Client: The target is HPr, a bacterial phosphocarrier protein that relays phosphate during sugar uptake, and the binder is an antibody Fv. These are the sequences, each residue numbered by its position along its own chain.

Target HPr: MVSRIIEITNKSGLHVRPAARLSKAAEHCSSKVEIVYEGTVINAKSLLNIVSKAIAKGTEVELRCTGTNEEEDLEYMAEAFQNLE

Starting binder, heavy and light chains: VH: EVQLVESGGGLIQPGGSLRLSCAASGFTFSDHLMSWVRQAPGKGLEWVSVITSSGKTYYADSVKGRFTISRDNSKNTLYLQMSSLRAEDTAVYYCARFQIFGFSYWGQGTMVTVSS VL: DIQMTQSPFTLSASVGDRVTITCRASQSIIDALNWYQQKPGKAPKLLIYAASSLESGVPSRFSGSESGTDFTLTISSLQPEDFATYYCQQFKRLRRTFGQGTKVEIK

The predicted pose of the binder on its target:
Amino acid sequence: MVSRIIEITNKSGLHVRPAARLSKAAEHCSSKVEIVYEGTVINAKSLLNIVSKAIAKGTEVELRCTGTNEEEDLEYMAEAFQNLE
Amino acid sequence: EVQLVESGGGLIQPGGSLRLSCAASGFTFSDHLMSWVRQAPGKGLEWVSVITSSGKTYYADSVKGRFTISRDNSKNTLYLQMSSLRAEDTAVYYCARFQIFGFSYWGQGTMVTVSS
Amino acid sequence: DIQMTQSPFTLSASVGDRVTITCRASQSIIDALNWYQQKPGKAPKLLIYAASSLESGVPSRFSGSESGTDFTLTISSLQPEDFATYYCQQFKRLRRTFGQGTKVEIK
């Protein structure tokens, strides 16, 4: 398992459209992809799990990737967070 | 507007070294991964290398061990240090910023010719 | 690495023709595929991202589709400005490999 702290920088935070982009990017990853927010573990491959937390701009979350390609998947997901707008 | 401008191409002998630069403007350079793509005359596009915002680097097998991608975020500049150059490295080299969801930005390219 | 096998390598067509270009991925890439157009002396231009999403400003005669590891770019009615070389690119991995290209030529 590898992880990184990510600040949410897009205007809308993790609302429906940004969450859909993020879950799509997570589906491209072979790793298990999780977002940890306030002690809650969110399945990043689930649009509904992401949206349900209403995570706002300026929030820090922990991005976790677990699997054979976890290091590259972490970089892929980090880039996805930069492209949510 | 996003602009990417490559420089540093030229004629070099086999075994030589050359450093390409790509000046970036119109976006927060440090936030994005940056790539090099090349195209030999009359041939297709070939991905060469990528550097992530965290500084992780990846290379095509054809250039691994000979090329080094780097970035200077204070200068908004991407580099490709090429060494042990071969005739098959002859190509136009493009600097690119790829996005997962739409928009890709390409420079105009800089020509590298490796010839005796 | 993920290999992208593009076909045909060359295609001759007339204005108004329906043109179809295919890419096959060596393994599953889900929808992580882009299509580019390149004209001589110019940098490539993104047409389609994520298999079927049309980039802003691209004419609606361009469309993309997928079936398993097979991806298709379709031009419904070829225009004079569409004579160019087309490339697919996978973005499932950070190592963004391209297909070999399809040159669309005037018949």
């Amino acid at each position: 398992m590898v992880s990184r702290i990510i600040e949410i920088t897009n205007k809308s935070g993790l609302h429906v459209r940004p969450a859909a982009r993020l879950s799509k990017a997570a589906e491209h990853c072979s790793s298990k992809v999780e977002i940890v927010y306030e002690g809650t573990v969110i399945n990043a491959k689930s649009l509904l799990n992401i949206v349900s937390k209403a995570i706002a701009k300026g929030t820090e979350v922990e991005l976790r990737c677990t699997g054979t390609n976890e290091e590259e998947d972490l970089e892929y997901m980090a880039e996805a967070f930069q492209n949510l707008e | 507007e996003v602009q990417l401008v490559e420089s540093g191409g030229g004629l070099i002998q086999p075994g030589g070294s050359l450093r390409l630069s790509c000046a970036a403007s119109g976006f927060t350079f440090s936030d994005h991964l940056m790539s090099w793509v090349r195209q030999a005359p009359g041939k297709g596009l070939e991905w060469v290398s990528v550097i992530t915002s965290s500084g992780k680097t990846y290379y095509a097998d054809s250039v691994k061990g000979r090329f080094t991608i780097s970035r200077d975020n204070s200068k908004n500049t991407l580099y490709l240090q090429m060494s042990s150059l071969r005739a098959e490295d002859t190509a136009v080299y493009y600097c690119a910023r790829f996005q997962i969801f739409g928009f890709s930005y390409w420079g105009q390219g800089t020509m590298v010719t490796v010839s005796s | 690495d993920i290999q992208m096998t593009q076909s045909p390598f060359t295609l001759s067509a007339s204005v108004g023709d329906r043109v179809t270009i295919t890419c096959r991925a060596s393994q599953s890439i889900i929808d992580a595929l882009n299509w580019y157009q390149q004209k001589p002396g110019k940098a490539p231009k993104l047409l389609i991202y994520a298999a079927s999403s049309l980039e802003s400003g691209v004419p609606s005669r361009f469309s993309g589709s997928e079936s398993g590891t097979d991806f298709t770019l379709t031009i419904s009615s070829l225009q004079p400005e569409d004579f160019a070389t087309y490339y697919c690119q996978q973005f499932k991995r950070l190592r963004r490999t391209f297909g070999q290209g399809t040159k669309v030529e005037i018949k």

How does the starting design sit?

Consultant: Nothing here has been tested in the lab; the structures and every effect on binding are model predictions. The binder covers two helical stretches of HPr. Heavy T52, S54 and K56 gather at target E75, while heavy L33 lies on target E79. Heavy I100 fills a patch formed by target Y76, E79 and A80, and heavy F101 reaches target R21, K24 and A25. On the light side, D31 forms a salt bridge with target K24, I30, A32, F91 and K92 surround target H28, and R93 pairs with target E72.

Client: Take heavy I100F with light D31W/R93K. That enlarges the residue on Y76, replaces the acid facing K24, and keeps a positive charge near E72.

Consultant: This variant is predicted to be strongly damaging, so the parent sequence stays as it is. The model finds no reliable placement for it, so its new contacts can't be described. One likely factor is the loss of light D31's negative charge, since tryptophan cannot form a salt bridge with target K24. The three mutations can't be separated.

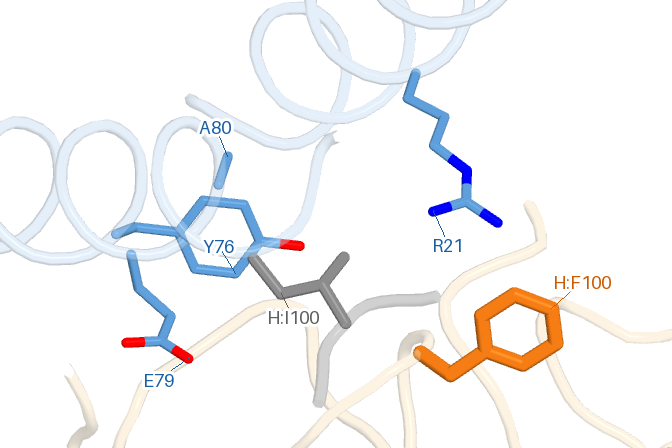
Heavy I100F laid onto the earlier design's pose, with the old side chain gray, the new one orange, and target R21, Y76, E79 and A80 blue. The close-ups each come from a single predicted structure, whose polar contacts are dashed; a bond that most other predictions lack is treated as absent in the text.

Client: What about heavy L33W with light F91Y/R96V? L33 is in CDR-H1 against E79, F91 is in CDR-L3 on H28, and R96 has no steady contact.

Consultant: Predicted affinity rises, and this variant becomes the parent sequence. Heavy W33 now spans target E75 and E79, probably because its larger aromatic surface reaches further than leucine. Light Y91 keeps F91's contact with target H28 and its backbone hydrogen bond to Y76. V96 still touches nothing steadily. Heavy T52 and S54 lose their contacts with E75, but heavy I100 gains a backbone hydrogen bond to E79. The gain belongs to the set, not to any one mutation.

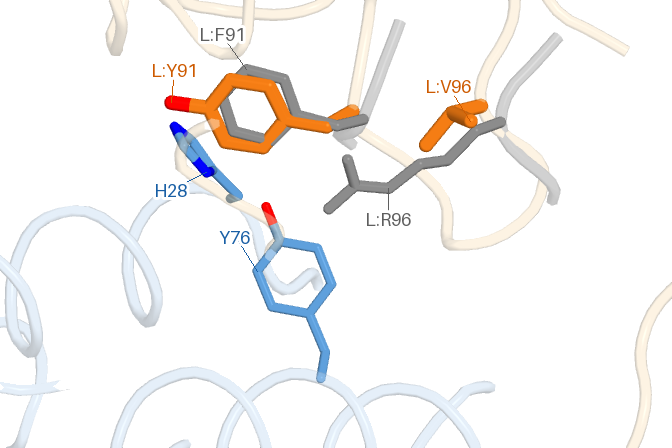
Light F91Y/R96V beside target H28 and Y76.

Client: Now heavy K56P/F101W with light L94Y. In the parent sequence, K56 forms a salt bridge with E75, F101 lies on R21, K24 and A25, and L94 contacts E72 and Y76.

Consultant: Computed binding goes down sharply, and the parent sequence stands. No dependable pose emerges. Proline has no charge to pair with target E75, which may be part of the cost, though the larger rings at the other two positions could matter as well.

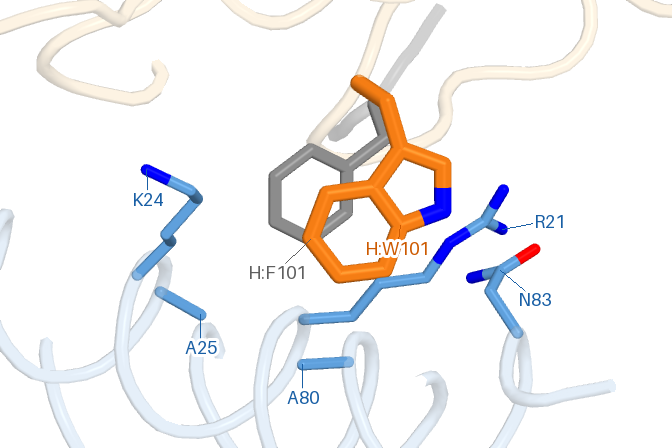
Heavy F101W near target R21, K24, A25, A80 and N83.

Client: Does heavy F101W do better alongside heavy Q99N and light A32L? Q99 lies against N83, and A32 against H28.

Consultant: No, the calculation strongly disfavors this variant too. Here the pose is readable. Heavy W101 keeps R21 but leaves K24 and A25 for A80 and N83, and heavy I100 loses its contacts with E79. Heavy N99 only grazes N83, plausibly because its side chain is shorter. Light L32 moves from H28 to Y76. The parent sequence is unchanged.

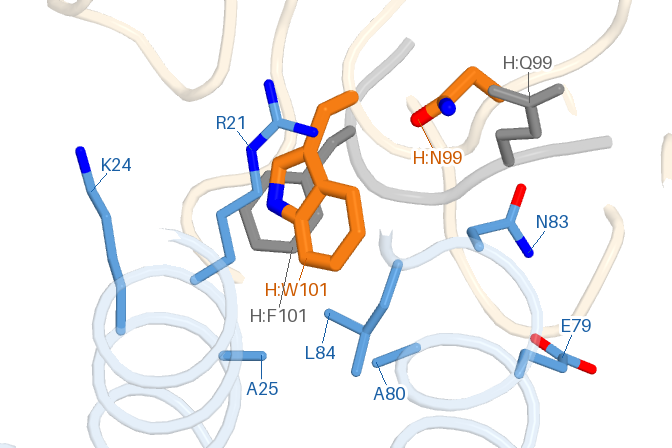
Heavy F101W/Q99N with target R21, K24, A25, E79, A80, N83 and L84.

Client: Try heavy D31Y/Q99R with light Y91L. Heavy D31 sits at the edge, near Q82.

Consultant: This is predicted to weaken binding greatly, so the parent sequence holds. Heavy R99 still lies on target N83 but brings its positive charge close to target R21, a likely source of repulsion. Light L91 loses H28 and the backbone bond to Y76, while heavy Y31 is as marginal as D31 was. The blame can't be divided among them.

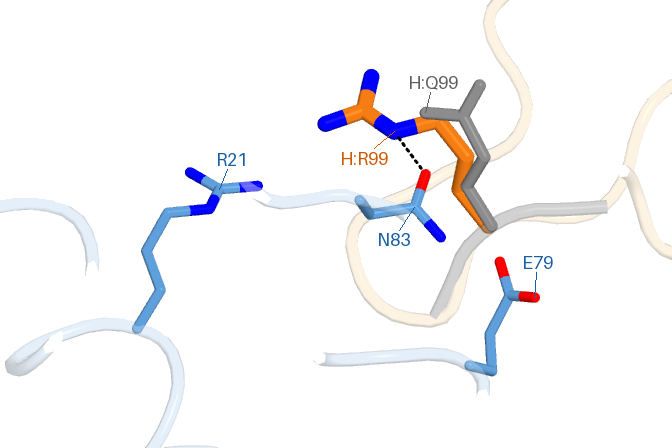
Heavy Q99R beside target R21, E79 and N83.

Client: Then heavy S54N/Q99H with light L94M. S54 is a small CDR-H2 residue at the margin of E75.

Consultant: Predicted affinity falls steeply, and nothing carries forward. These are modest changes in size and polarity, yet the model gives no trustworthy pose. With no contacts to compare, the cause stays open.

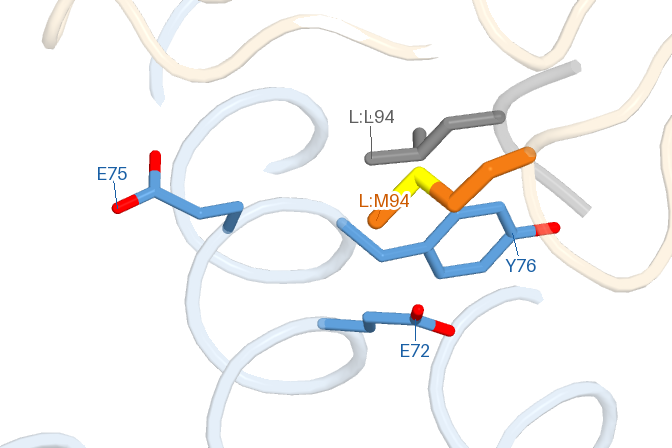
Light L94M near target E72, E75 and Y76.

Client: How about tyrosines in the same heavy-chain loops, S54Y/Q99Y, plus light I30R? I30 is a greasy CDR-L1 contact on H28.

Consultant: The variant is predicted to be highly damaging despite some new bonds, and the parent sequence remains. Heavy Y54 hydrogen-bonds to target R4 and E75, and heavy Y99 to R21. Against that, light R30 leaves H28 and only skims E27, and heavy I100 no longer lies on E79. Swapping a greasy side chain for a charged one may explain the loss at H28, but not necessarily the whole result.

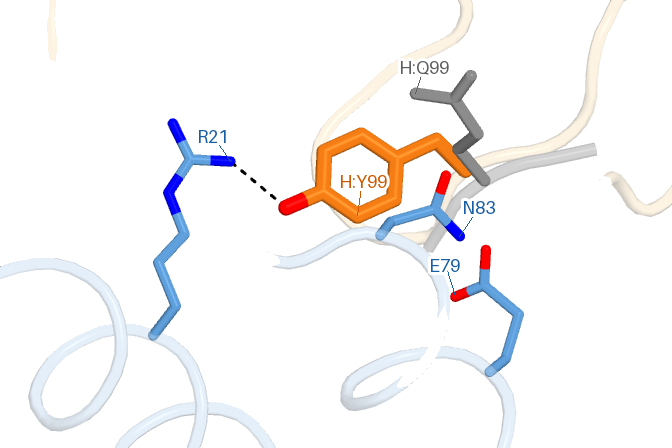
Heavy Q99Y with target R21, E79 and N83.

Client: Consider heavy R97Y/F101S with light A50L. R97 is at the fringe of N83, and A50, in CDR-L2, rests on K24.

Consultant: Computed binding drops heavily, leaving the parent sequence in place. The pose is unreliable. Serine is much smaller than phenylalanine and lacks its ring, so heavy S101 probably cannot cover target R21, K24 and A25 as F101 does. The other two mutations may contribute.

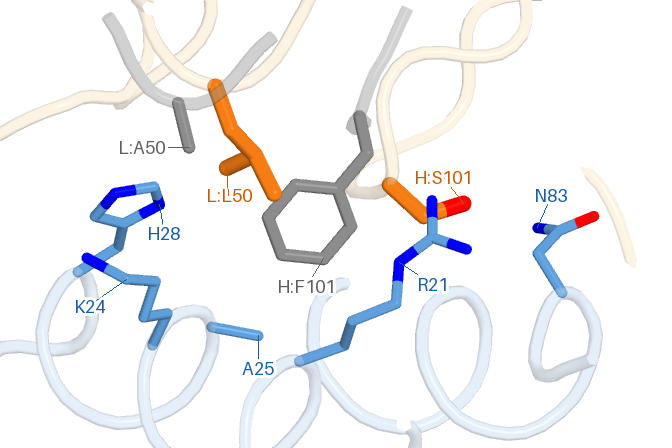
Heavy F101S and light A50L around target R21, K24, A25, H28 and N83.

Client: What of heavy Y58H/Q99N with light Y91I? Y58 is in CDR-H2, just within reach of E75.

Consultant: The calculation disfavors it by a wide margin, so the parent sequence stays. The heavy side actually gains: H58 hydrogen-bonds to target E75, and N99 bonds to N83. On the light side, I91 gives up H28 and the backbone bond to Y76, and D31 and A50 stop resting on K24. Isoleucine has no aromatic ring to offer H28, which may be part of the problem.

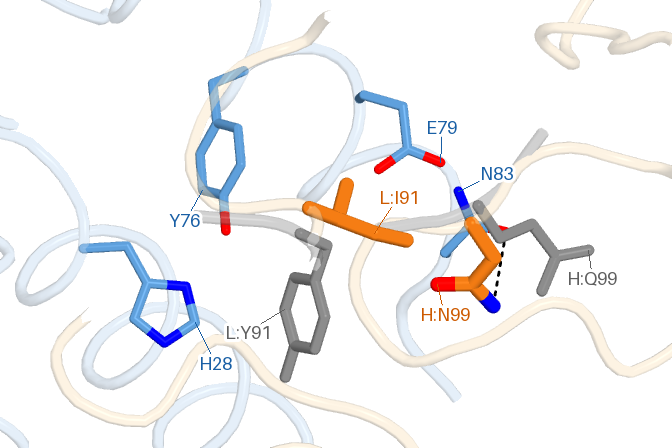
Heavy Q99N and light Y91I with target H28, Y76, E79 and N83.

Client: Next, heavy R97Y/F98Y with light D31N. F98 brushes E79 and N83, and asparagine is close to aspartate in size.

Consultant: It is predicted to weaken binding severely, and the parent sequence is kept. No firm pose comes out. Asparagine is neutral, so the salt bridge with target K24 is no longer possible, a plausible cost even with the similar size. The two heavy-chain tyrosines cloud the reading.

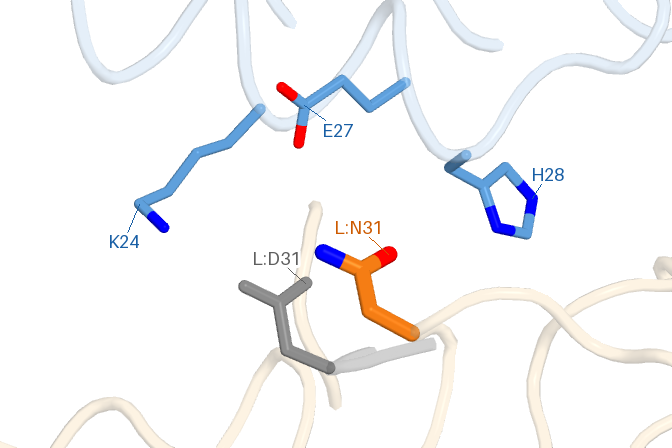
Light D31N beside target K24, E27 and H28.

Client: And heavy Q99L/I100V with light Y49H? Y49 is a framework residue lying on R21.

Consultant: Predicted affinity falls by a large amount, with no change to the parent sequence. The model cannot place this variant reliably. Valine is smaller than isoleucine and may fill the Y76, E79 and A80 patch less well, but Q99L and Y49H changed alongside it.

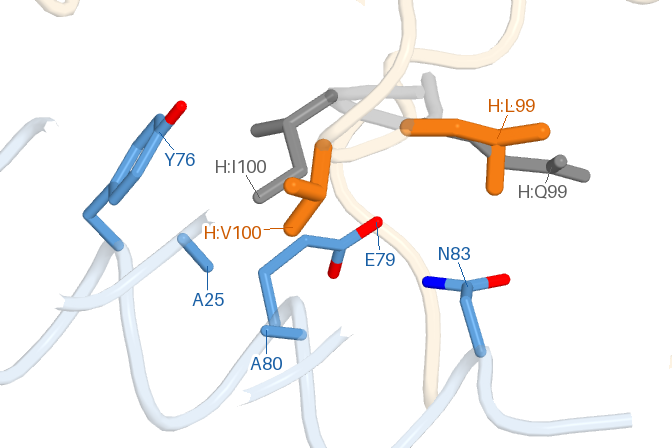
Heavy I100V/Q99L near target A25, Y76, E79, A80 and N83.

Client: Try heavy F98Y with light A50E/Y91W, which keeps a ring at light 91.

Consultant: This variant is predicted to be damaging, though less drastically than the other failures so far, and the parent sequence holds. Light W91 retains both H28 and the backbone bond to Y76. Light E50 trades contact with K24 for a salt bridge with target R21, as opposite charges allow. Light D31 no longer rests on K24, and heavy I100 loses its backbone bond to E79. These mixed contacts don't clearly explain the result.

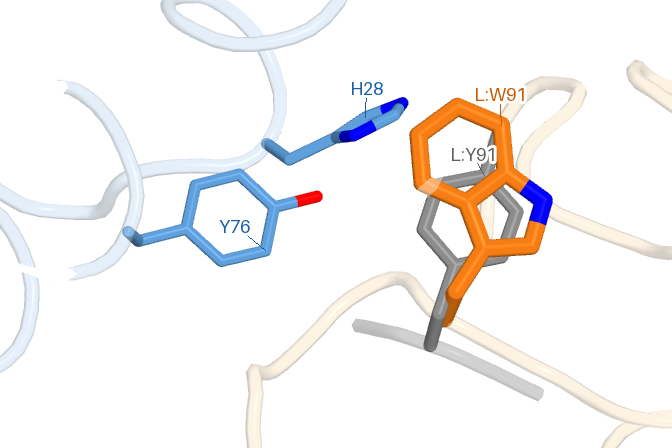
Light Y91W with target H28 and Y76.

Client: Now a heavy-only set, D31S/F98L/I100V.

Consultant: Binding is computed to be far weaker, so the parent sequence is retained. There is no credible pose to inspect. Valine's smaller bulk at 100 is again a possible factor, but D31S and F98L prevent a firm conclusion.

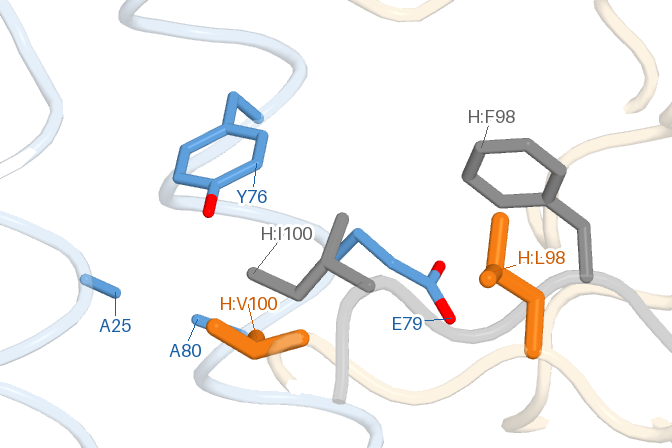
Heavy I100V/F98L around target A25, Y76, E79 and A80.

Client: What about heavy K56I with light Y91R/R93Y? In the parent sequence, R93 only skirts N69, E72 and D73.

Consultant: The calculation disfavors this strongly, and the parent sequence survives. The pose can't be trusted. Isoleucine removes the charge that heavy K56 pairs with target E75, a reasonable partial explanation. The light-chain changes can't be excluded.

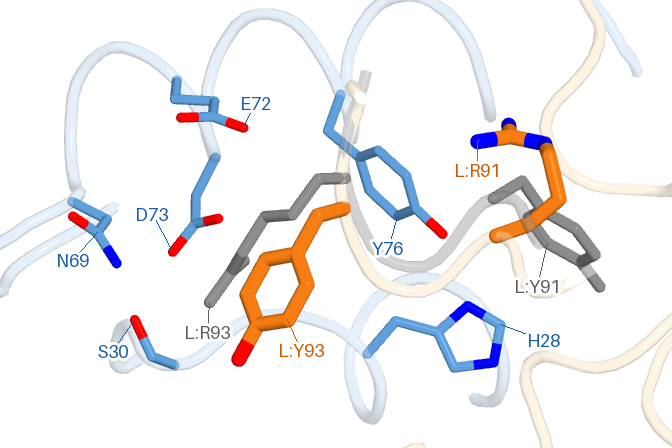
Light R93Y/Y91R near target H28, S30, N69, E72, D73 and Y76.

Client: Then heavy Y58H/F101M with light D31Y.

Consultant: Predicted affinity falls far, and the parent sequence is unaffected. The whole binder shifts. Heavy M101 lands on Y76, E79 and A80, abandoning R21, K24 and A25. Light Y31 contacts E72, D73 and Y76 instead of K24 and H28. Losing the negative charge at light 31 may help release K24, though three mutations share the result.

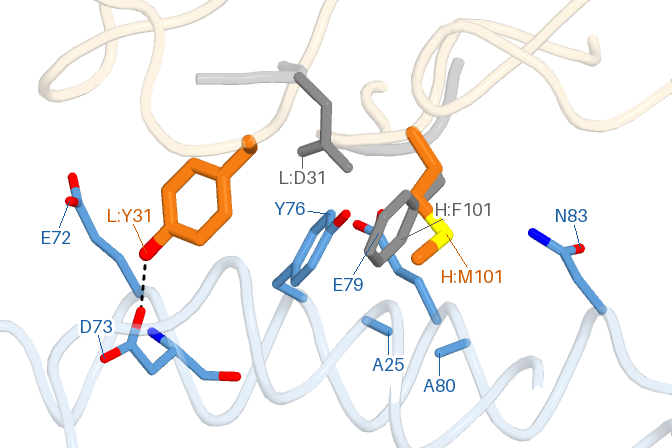
Heavy F101M and light D31Y, the old binder laid onto the new pose, with target A25, E72, D73, Y76, E79, A80 and N83.

Client: How does heavy K56V with light I30H/K92N fare? K92 lies on H28 and bonds to its backbone.

Consultant: It is predicted to be severely damaging, so the parent sequence stands. No stable picture of the interface results. Valine, being uncharged, cannot keep the salt bridge with target E75. Both light-chain mutations alter contacts with H28, so the loss has several possible sources.

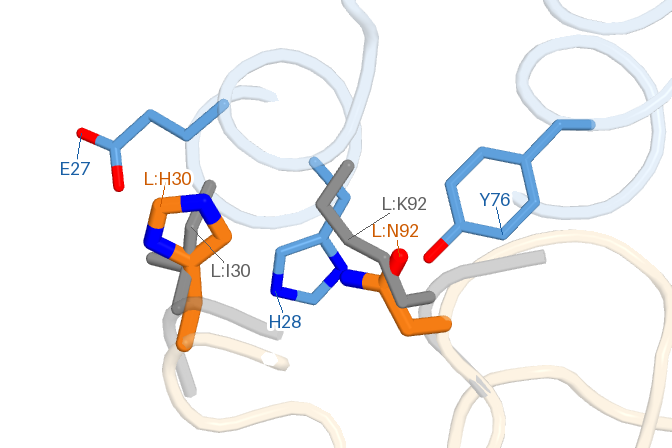
Light K92N/I30H with target E27, H28 and Y76.

Client: Take heavy W33Y/Q99E/F103T. W33 spans E75 and E79, Q99 lies on N83, and F103 has no steady contact.

Consultant: It is predicted to strengthen binding, and it replaces the parent sequence. Heavy Y33 still lies on target E75 and E79 and adds hydrogen bonds to E75's side chain and backbone, which tyrosine's hydroxyl makes possible. Heavy S54 regains its hydrogen bond to E75, T52 rests there again, and Y58 reaches E72. Heavy E99 stays on N83, T103 remains without contact, and light Y49 leaves R21. The contacts point to Y33, but no variant isolates it.

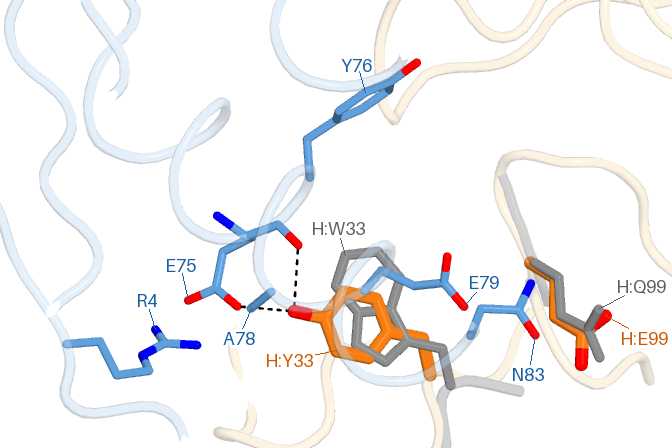
Heavy W33Y/Q99E with target R4, E75, Y76, A78, E79 and N83.

Client: Which design is the overall best, and what does this target want from a binder?

Consultant: The best is this latest parent sequence, predicted to bind better than the starting design. It carries heavy L33Y/Q99E/F103T and light F91Y/R96V.

Final binder, heavy and light chains: VH: EVQLVESGGGLIQPGGSLRLSCAASGFTFSDHYMSWVRQAPGKGLEWVSVITSSGKTYYADSVKGRFTISRDNSKNTLYLQMSSLRAEDTAVYYCARFEIFGTSYWGQGTMVTVSS VL: DIQMTQSPFTLSASVGDRVTITCRASQSIIDALNWYQQKPGKAPKLLIYAASSLESGVPSRFSGSESGTDFTLTISSLQPEDFATYYCQQYKRLRVTFGQGTKVEIK

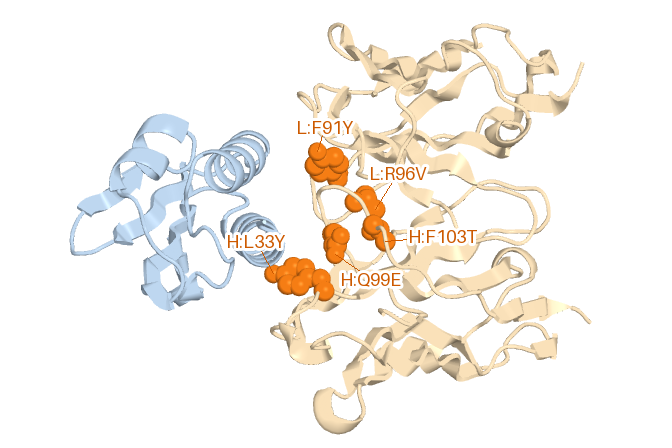
The whole final complex, target pale blue and binder pale orange, with the side chains that differ from the start as orange spheres.

Consultant: The predictions favor matching the target's charges. Light D31 suits target K24, and every variant replacing it fares far worse. Heavy K56 suits target E75; proline, isoleucine and valine there all appear in poor variants. At heavy 33, they favor an aromatic residue that can also hydrogen-bond, with tyrosine in the best design.

In the greasy center, they favor keeping heavy I100 on Y76, E79 and A80, and heavy F101 on R21, K24 and A25. Larger and smaller replacements both accompany large losses. Around H28, they favor light I30 and K92 unchanged and tyrosine at light 91. Leucine, isoleucine and arginine at 91 come with large losses, tryptophan with a lesser one.

Heavy 99 is less clear: glutamate appears in the best design, while asparagine, arginine, histidine, tyrosine and leucine all appear in losing sets. Avoid stripping charge from light D31 or heavy K56, placing positive charge near R21, or counting a new hydrogen bond as a gain if established contacts are lost. Since the mutations came in groups, these are leanings, not proven single-residue effects.